# Fitting a nanobody to a four-helix bundle

The nanobody covered a helical face of its target, a four-helix bundle protein, where exposed aromatic and leucine side chains lay among charged and polar ones. All structures and outcomes here were computed predictions of binding, not measurements.

Target sequence: MAMRKDQIPDNKFTLPLDARELALYTRQITKNAKVFDLEIDASLPGQLRATADRIFFDIFGANDLRLDKPNEREERFKLQRHAVRLCTVLLAEIDMAKASYHLSGKRCSFWGNTVRDIRQRCRDWHESDAKRAKAL

Starting nanobody: EVKLVESGGGLVQPGGSLRLSCAASGSDFYLSPMGWYRQTPGKQRDLVADIFHGGFTNYGDSVKGRFTISRDNTKNTVYLQMNSLKPEDTAVYYCYGSNLLKGQYWGQGTQVTVSS

Structure prediction before any mutation:
């Protein structure tokens, strides 16, 4: 059978897929009653899920908008910037969850570092698009 | 099936250098992070370094400034450059890779020995 490297394109833009995985992971972990005991706080798990979902939706929506059409370009940039801002909010929400529940330090580091990686990649995506737009 | 293959271990003098490699194959999904843990007999595995798909890195406190992790996403391969090696770096080094939804995957380990 063909090699897996041959099936994965070079420099594949995976940010929407990785944001989707973050949102799904956030849903999985926040519905685990052993970790997120609703007797402690009933609202924070929903806030975590909503923020992670919106990050994914913004990145997905931004990727569907064309850079070479001015009206679509403006909305694309707005969504990219909003996704970056929401990554920062999600980090604060994870910190609140760490303070509120019995979350392991390793889990919080893994979850938070994933968000930081996506945030930086979204910043880089916006900067790349801004440069490309100037050349249009 | 996901497979992680390490290479580059061995015996080196104190102050020397080694470069570890780990290639991932057999996966329809990206591993992020990828990196190394190390283990001495009777102790738990400790993080040495890992690197996310987008380049975000973490290092254990005892290796900061001496070790550098990097990755080539086109080859699904991570590299650990280990400089200024000390006897306390002697351990079995395990490559690992992770996916948020699928869990963690481990290599079989490679021995690094720092001795005069």
């Amino acid at each position: 059978m063909a090699m897996r490297k041959d099936q994965i394109p070079d420099n594949k833009f995976t940010l929407p897929l990785d944001a989707r995985e973050l949102a799904l992971y956030t849903r999985q972990i926040t519905k685990n009653a052993k970790v997120f005991d609703l007797e402690i706080d009933a609202s924070l798990p929903g806030q975590l899920r909503a923020t992670a979902d919106r990050i994914f939706f913004d990145i997905f929506g931004a990727n569907d908008l064309r850079l070479d059409k001015p009206n679509e370009r403006e909305e694309r940039f707005k969504l990219q910037r909003h996704a970056v801002r929401l990554c920062t909010v999600l980090l604060a929400e994870i910190d609140m969850a760490k303070a509120s529940y019995h979350l392991s330090g390793k889990r919080c580091s893994f979850w938070g570092n994933t968000v930081r990686d996506i945030r930086q990649r979204c910043r880089d995506w916006h900067e790349s698009d801004a440069k490309r737009a100037k050349a249009l | 099936e996901v497979k992680l293959v390490e290479s580059g271990g061995g015996l080196v003098q104190p102050g020397g250098s080694l470069r570890l490699s780990c290639a991932a194959s057999g996966s329809d999904f990206y591993l992020s992070p990828m990196g190394w843990y190390r283990q001495t007999p009777g102790k738990q595995r400790d993080l040495v370094a890992d690197i996310f798909h987008g380049g975000f890195t973490n290092y254990g406190d005892s290796v900061k400034g001496r070790f550098t992790i990097s990755r080539d996403n086109t080859k699904n391969t991570v590299y650990l450059q280990m400089n200024s090696l000390k006897p306390e770096d002697t351990a079995v080094y395990y490559c690992y890779g992770s996916n948020l939804l699928k869990g963690q995957y481990w290599g079989q380990g490679t021995q690094v020995t720092v001795s005069s």

Residues are numbered sequentially along each chain, not by an antibody scheme. Each candidate was made from the best design so far, the parent, and compared with it.

## 1. Positions 26, 32 and 56

The first candidate changed glycine 26 to aspartate and serine 32 to threonine in CDR1, and phenylalanine 56 to isoleucine in CDR2. Gly26 had no stable contact, Ser32 grazed target Phe110, and Phe56 lay against target Asn113 and Arg116.

It underperformed in silico and was dropped. With no reliable pose, no single mutation could be blamed.

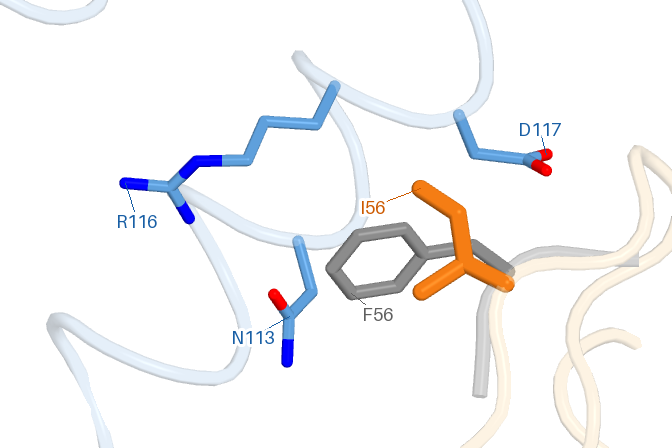
Phenylalanine 56 to isoleucine near target Asn113, Arg116 and Asp117, with the old side chain gray, the new one orange and target residues blue. Throughout, dashed lines are the polar contacts of just the one model drawn; the text follows the consensus of the predictions, so the two can differ.

## 2. Position 56

Mutating phenylalanine 56 to methionine put a flexible chain where the ring had met target Asn113 and Arg116.

The change was predicted to be neutral, so the parent stayed. Methionine kept both contacts, suggesting that a ring was unnecessary, although binder Asn58 lost its hydrogen bond to target Asn113.

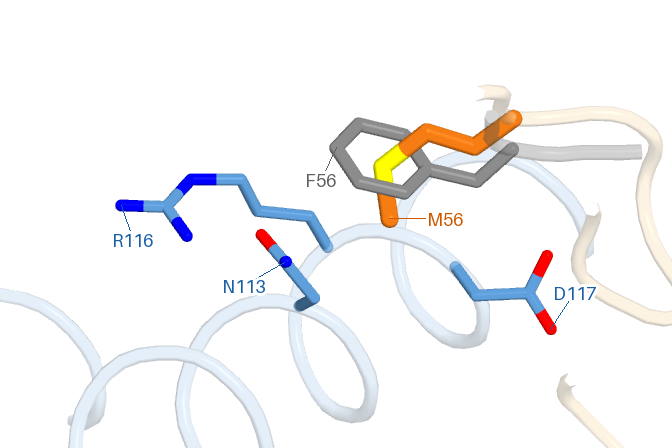
Phenylalanine 56 to methionine, with target Asn113, Arg116 and Asp117.

## 3. Position 56

Next came phenylalanine 56 to leucine, a branched replacement for the ring beside target Asn113 and Arg116.

This candidate ranked higher and became the parent. Leu56 rested on Asn113 alone, binder Asn58 again lost its hydrogen bond, and binder His53 gained contact with target Arg121. The compact side chain may have let CDR2 settle differently.

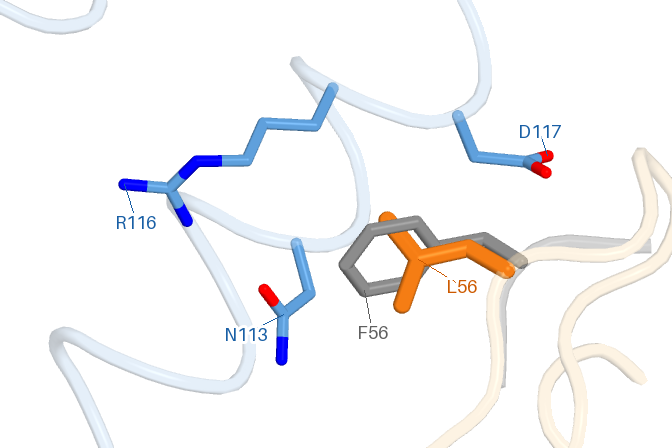
Phenylalanine 56 to leucine, with target Asn113, Arg116 and Asp117.

## 4. Positions 53 and 102

This candidate paired histidine 53 to lysine with lysine 102 to arginine. His53 leaned on target Arg121, while Lys102, in CDR3, had no lasting contact.

The pair outperformed the parent in silico and was kept. Lys53 formed a hydrogen bond with target Thr14 and a salt bridge with target Asp18, despite the nearby positive charge of Arg121. Arg102 found no steady partner, making the salt bridge the likelier explanation, though neither mutation was tested alone.

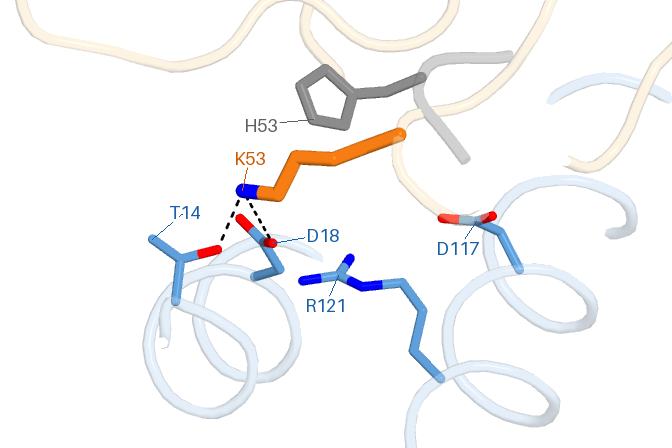
Histidine 53 to lysine, with target Thr14, Asp18, Asp117 and Arg121.

## 5. Positions 53, 55 and 58

CDR2 received lysine 53 to phenylalanine, glycine 55 to tyrosine and asparagine 58 to arginine. Lys53 engaged target Thr14 and Asp18, while Gly55 and Asn58 brushed target Asp117 and Asn113, respectively.

The candidate ranked far lower, had no credible pose and was discarded. Phenylalanine cannot form a salt bridge, and tyrosine might have crowded the loop, but the effects could not be separated.

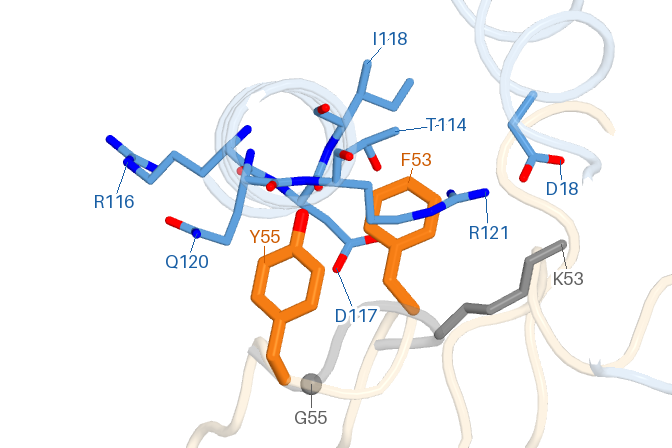
Lysine 53 to phenylalanine and glycine 55 to tyrosine, laid onto the parent's pose, with target residues including Asp18, Asp117 and Arg121.

## 6. Positions 98 and 99

In CDR3, serine 98 to alanine accompanied asparagine 99 to glycine. Ser98 skimmed target Phe110, and Asn99 was hydrogen-bonded to target Glu21.

The ranking hardly moved, and the parent stood. Both new residues only grazed Phe110, and the bond to Glu21 disappeared. Either both mutations mattered little or their effects cancelled.

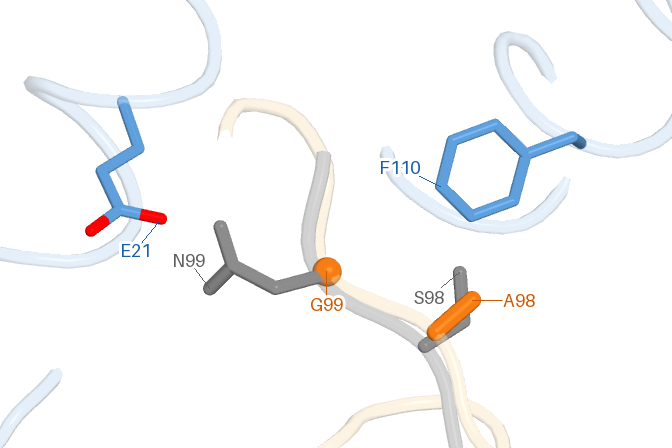
Serine 98 to alanine and asparagine 99 to glycine, with target Glu21 and Phe110.

## 7. Positions 32, 101 and 102

This candidate combined serine 32 to aspartate, leucine 101 to valine and arginine 102 to glutamate. Ser32 lightly touched target Phe110 and Asp117, Leu101 nestled against target Glu21, Leu24 and Tyr25, and Arg102 had no steady partner.

It was far inferior by the score and was set aside without a trustworthy pose. Added negative charge near an acidic patch could have been responsible, as could valine's shorter reach.

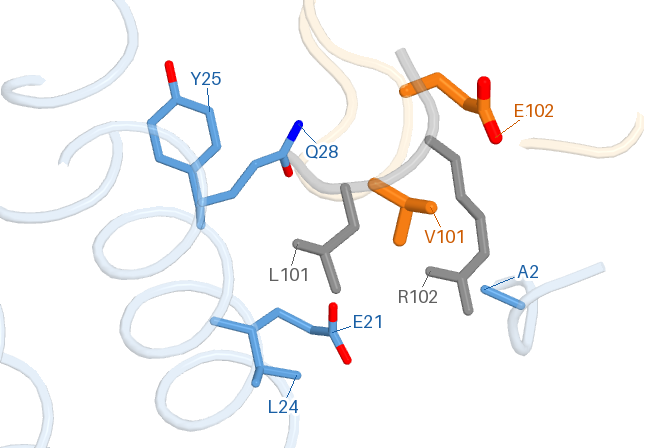
Leucine 101 to valine and arginine 102 to glutamate, with target residues including Glu21, Leu24 and Tyr25.

## 8. Position 32

Serine 32 to threonine added a methyl group to a residue just within reach of target Phe110 and Asp117.

The prediction was neutral, leaving the parent in place. Threonine made the same faint contacts, so the methyl apparently found little to do.

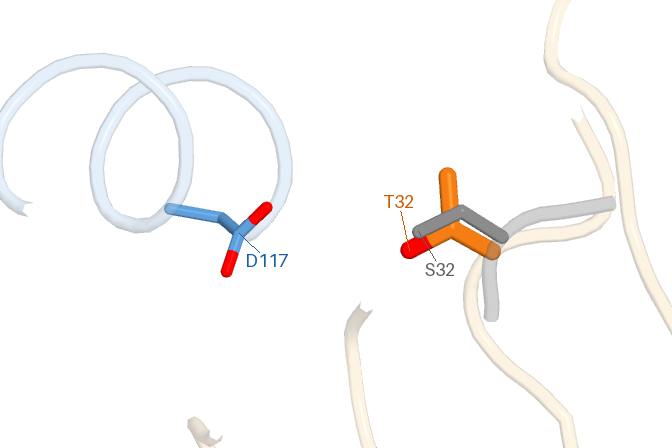
Serine 32 to threonine, with target Asp117.

## 9. Position 58

Asparagine 58 to aspartate placed a charge where the binder's amide had grazed target Asn113.

It was predicted to be deleterious and was not kept. Asp58 had no stable contact, although binder Phe52 gained one with target Phe110. Aspartate lacks the amide's hydrogen-bond donor and may have suited this mildly acidic neighbourhood poorly.

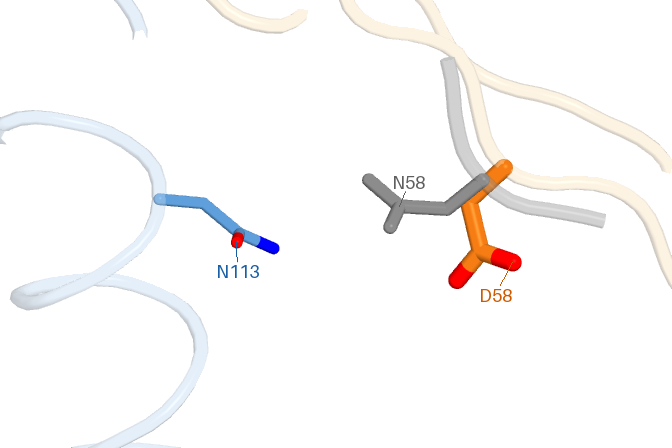
Asparagine 58 to aspartate, with target Asn113.

## 10. Position 98

Serine 98 to alanine returned alone, removing the hydroxyl from a residue that skimmed target Phe110.

Superior by the score, this candidate became the parent. Ala98 and binder Phe52 both now packed against Phe110, whose ring probably preferred a nonpolar neighbour. This suggested that Gly99 had offset the benefit in candidate 6.

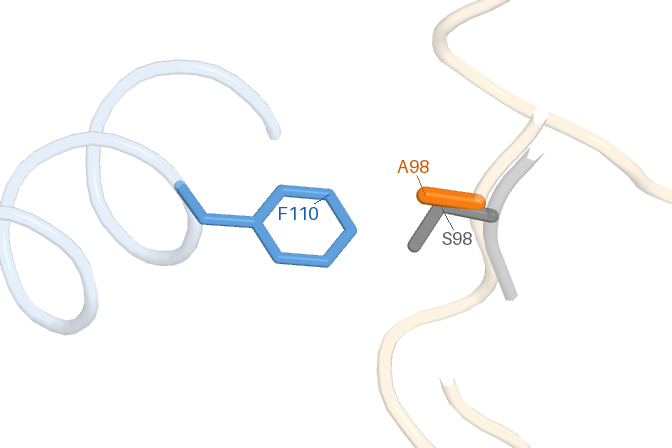
Serine 98 to alanine, with target Phe110.

## 11. Position 101

Leucine 101 to histidine put a polar ring where leucine had lain against target Glu21, Leu24 and Tyr25.

The candidate underperformed in silico, so leucine stayed. His101 kept that packing and added hydrogen bonds to target Glu21 and Gln28 and to the backbone of Glu21 and Tyr25. However, binder Tyr30 and Asn99 lost their contacts with Glu21. The new bonds may not have repaid those losses and the cost of burying a polar group.

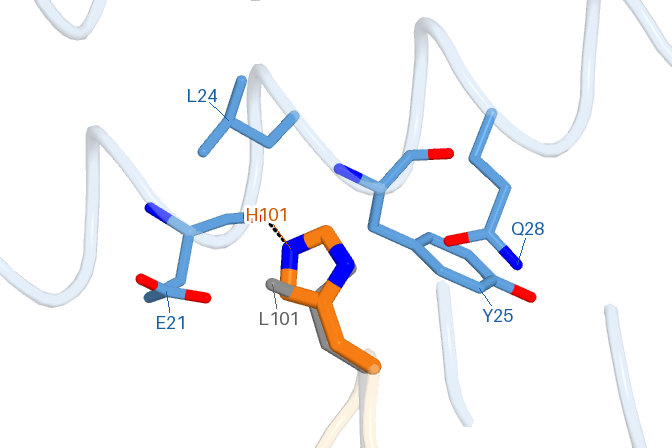
Leucine 101 to histidine, with target Glu21, Leu24, Tyr25 and Gln28.

## 12. Positions 33, 54 and 99

All three loops changed, through proline 33 to alanine, glycine 54 to serine and asparagine 99 to serine. Pro33 rested on target Phe110, Gly54's backbone was hydrogen-bonded to target Asp117, and Asn99 bonded to target Glu21.

The combination was predicted to be beneficial and was carried forward. The pose shifted, and Ser54 kept the backbone bond, added a side-chain bond to Asp117 and packed against target Asp117, Gln120 and Arg121. Binder Lys53 gained a backbone bond to Asp117, and binder Leu100 reached target Trp111.

Ala33 and Ser99 merely brushed Phe110, and binder Tyr30 left target Asp18. The richer network around Asp117 plausibly outweighed the losses, but no mutation was isolated.

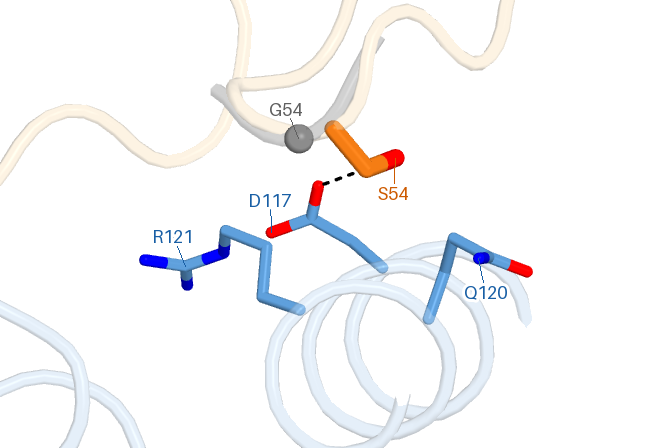
Glycine 54 to serine, with target Asp117, Gln120 and Arg121.

## 13. Position 53

Lysine 53 to arginine preserved the charge of a residue that contacted target Thr14, Asp18, Asp117 and Arg121.

It ranked lower, and lysine remained. Arginine lost the salt bridge to Asp18 while keeping the other contacts, including the like-charge approach to Arg121. Positive charge alone seemed insufficient without the geometry to pair it.

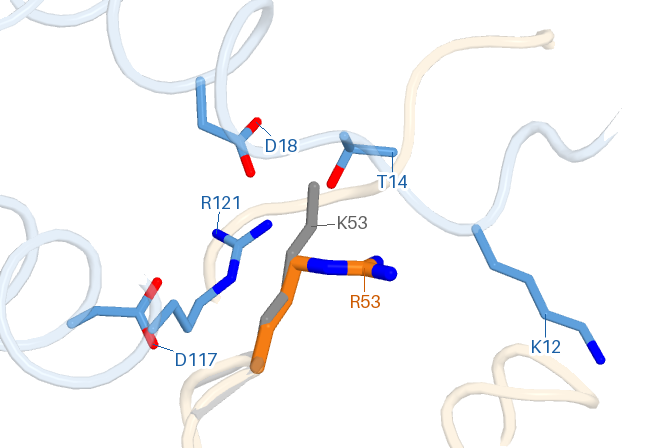
Lysine 53 to arginine, with target Lys12, Thr14, Asp18, Asp117 and Arg121.

## 14. Position 28

Aspartate 28 to isoleucine made a CDR1 position hydrophobic. The aspartate had no persistent target contact.

The candidate ranked level with the parent and was not adopted. Isoleucine found no partner either, as expected away from the interface.

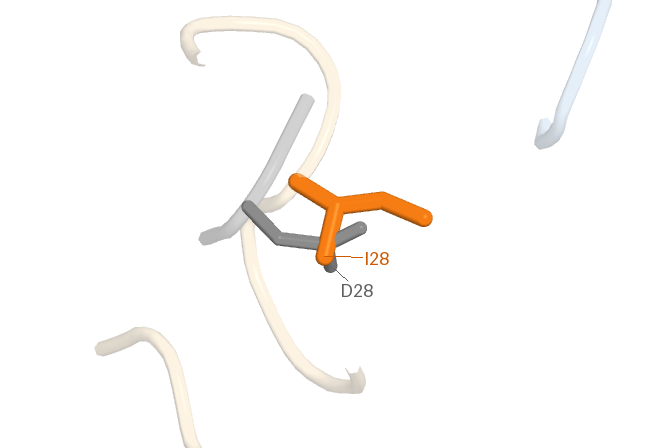
Aspartate 28 to isoleucine, with no target residue close enough to draw.

## 15. Position 52

Phenylalanine 52 to histidine altered the CDR2 ring that sat against target Phe110, Asn113, Thr114 and Asp117.

The mutation was predicted to be strongly deleterious and was dropped. No dependable pose emerged. A smaller, more polar ring probably could not replace phenylalanine's broad packing on this helix.

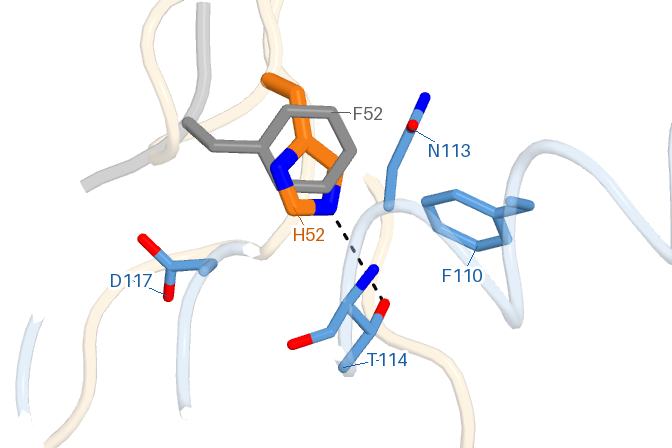
Phenylalanine 52 to histidine, with target Phe110, Asn113, Thr114 and Asp117.

## 16. Positions 29, 32 and 104

This candidate joined phenylalanine 29 to tyrosine, serine 32 to threonine and glutamine 104 to lysine. Phe29 lay on target Leu17, Ser32 now rested on target Phe110, and Gln104 had no steady contact.

By the score it was comparable, and the parent was retained. Tyr29 switched to target Ile8 and Thr32 to target Asp18, while Lys104 stayed unengaged. The contacts seemed to be an even trade.

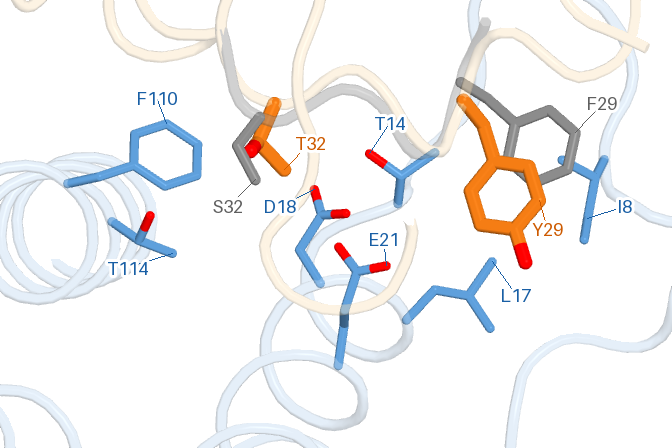
Phenylalanine 29 to tyrosine and serine 32 to threonine, with target residues including Ile8, Leu17, Asp18 and Phe110.

## 17. Position 32

Serine 32 to threonine was tried alone in this parent, where the serine met target Phe110.

It was again predicted to be neutral, and serine stayed. Thr32 packed against target Asp18 instead, suggesting that either small hydroxyl-bearing residue would serve.

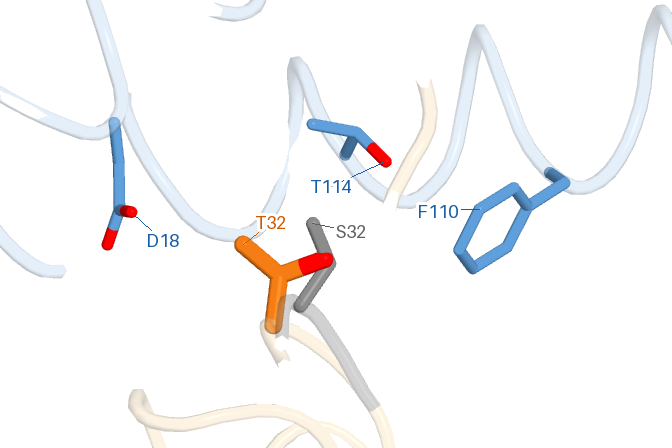
Serine 32 to threonine, with target Asp18, Phe110 and Thr114.

## The final design

Candidate 12 was the best overall, ranking far higher than the start, with a confidently predicted interface. It carried Ala33, Lys53, Ser54, Leu56, Ala98, Ser99 and Arg102, the last forming a salt bridge with target Glu21 in the final model.

Final nanobody: EVKLVESGGGLVQPGGSLRLSCAASGSDFYLSAMGWYRQTPGKQRDLVADIFKSGLTNYGDSVKGRFTISRDNTKNTVYLQMNSLKPEDTAVYYCYGASLLRGQYWGQGTQVTVSS

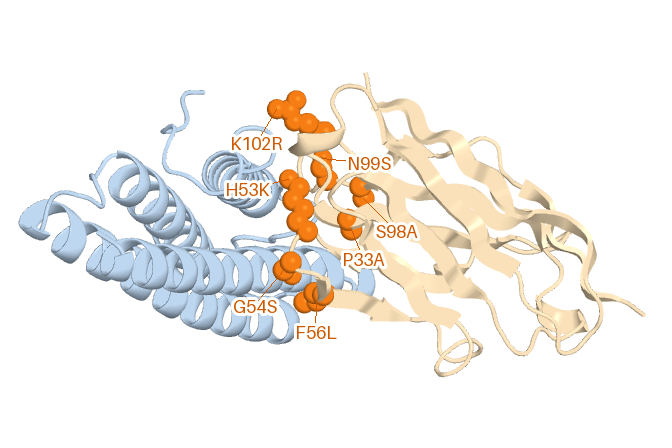
The final complex, with the target pale blue, the binder pale orange and side chains that differ from the start as orange spheres.

## What this target wants

The predictions favored nonpolar packing around target Phe110, supplied by the binder's large Phe52 ring and small Ala98. Binder Leu100 extended that patch to target Leu22, Tyr25 and Trp111, with Leu101 against target Leu24 and Tyr25. At binder position 56, beside target Asn113, leucine was preferred to phenylalanine or methionine.

Around this core, the favored design met the target's acids with well-placed partners: Lys53 for Asp18, Ser54 for Asp117 and Arg102 for Glu21. Ser54 and Arg102 were only introduced alongside other mutations, so their individual value remained uncertain.

On the binder, the predictions argued against histidine at 52 or 101, arginine at 53 and aspartate at 58. Combinations that added bulk to CDR2 or introduced acids near the interface also ranked much lower, whereas isoleucine at 28 and threonine at 32 made little predicted difference.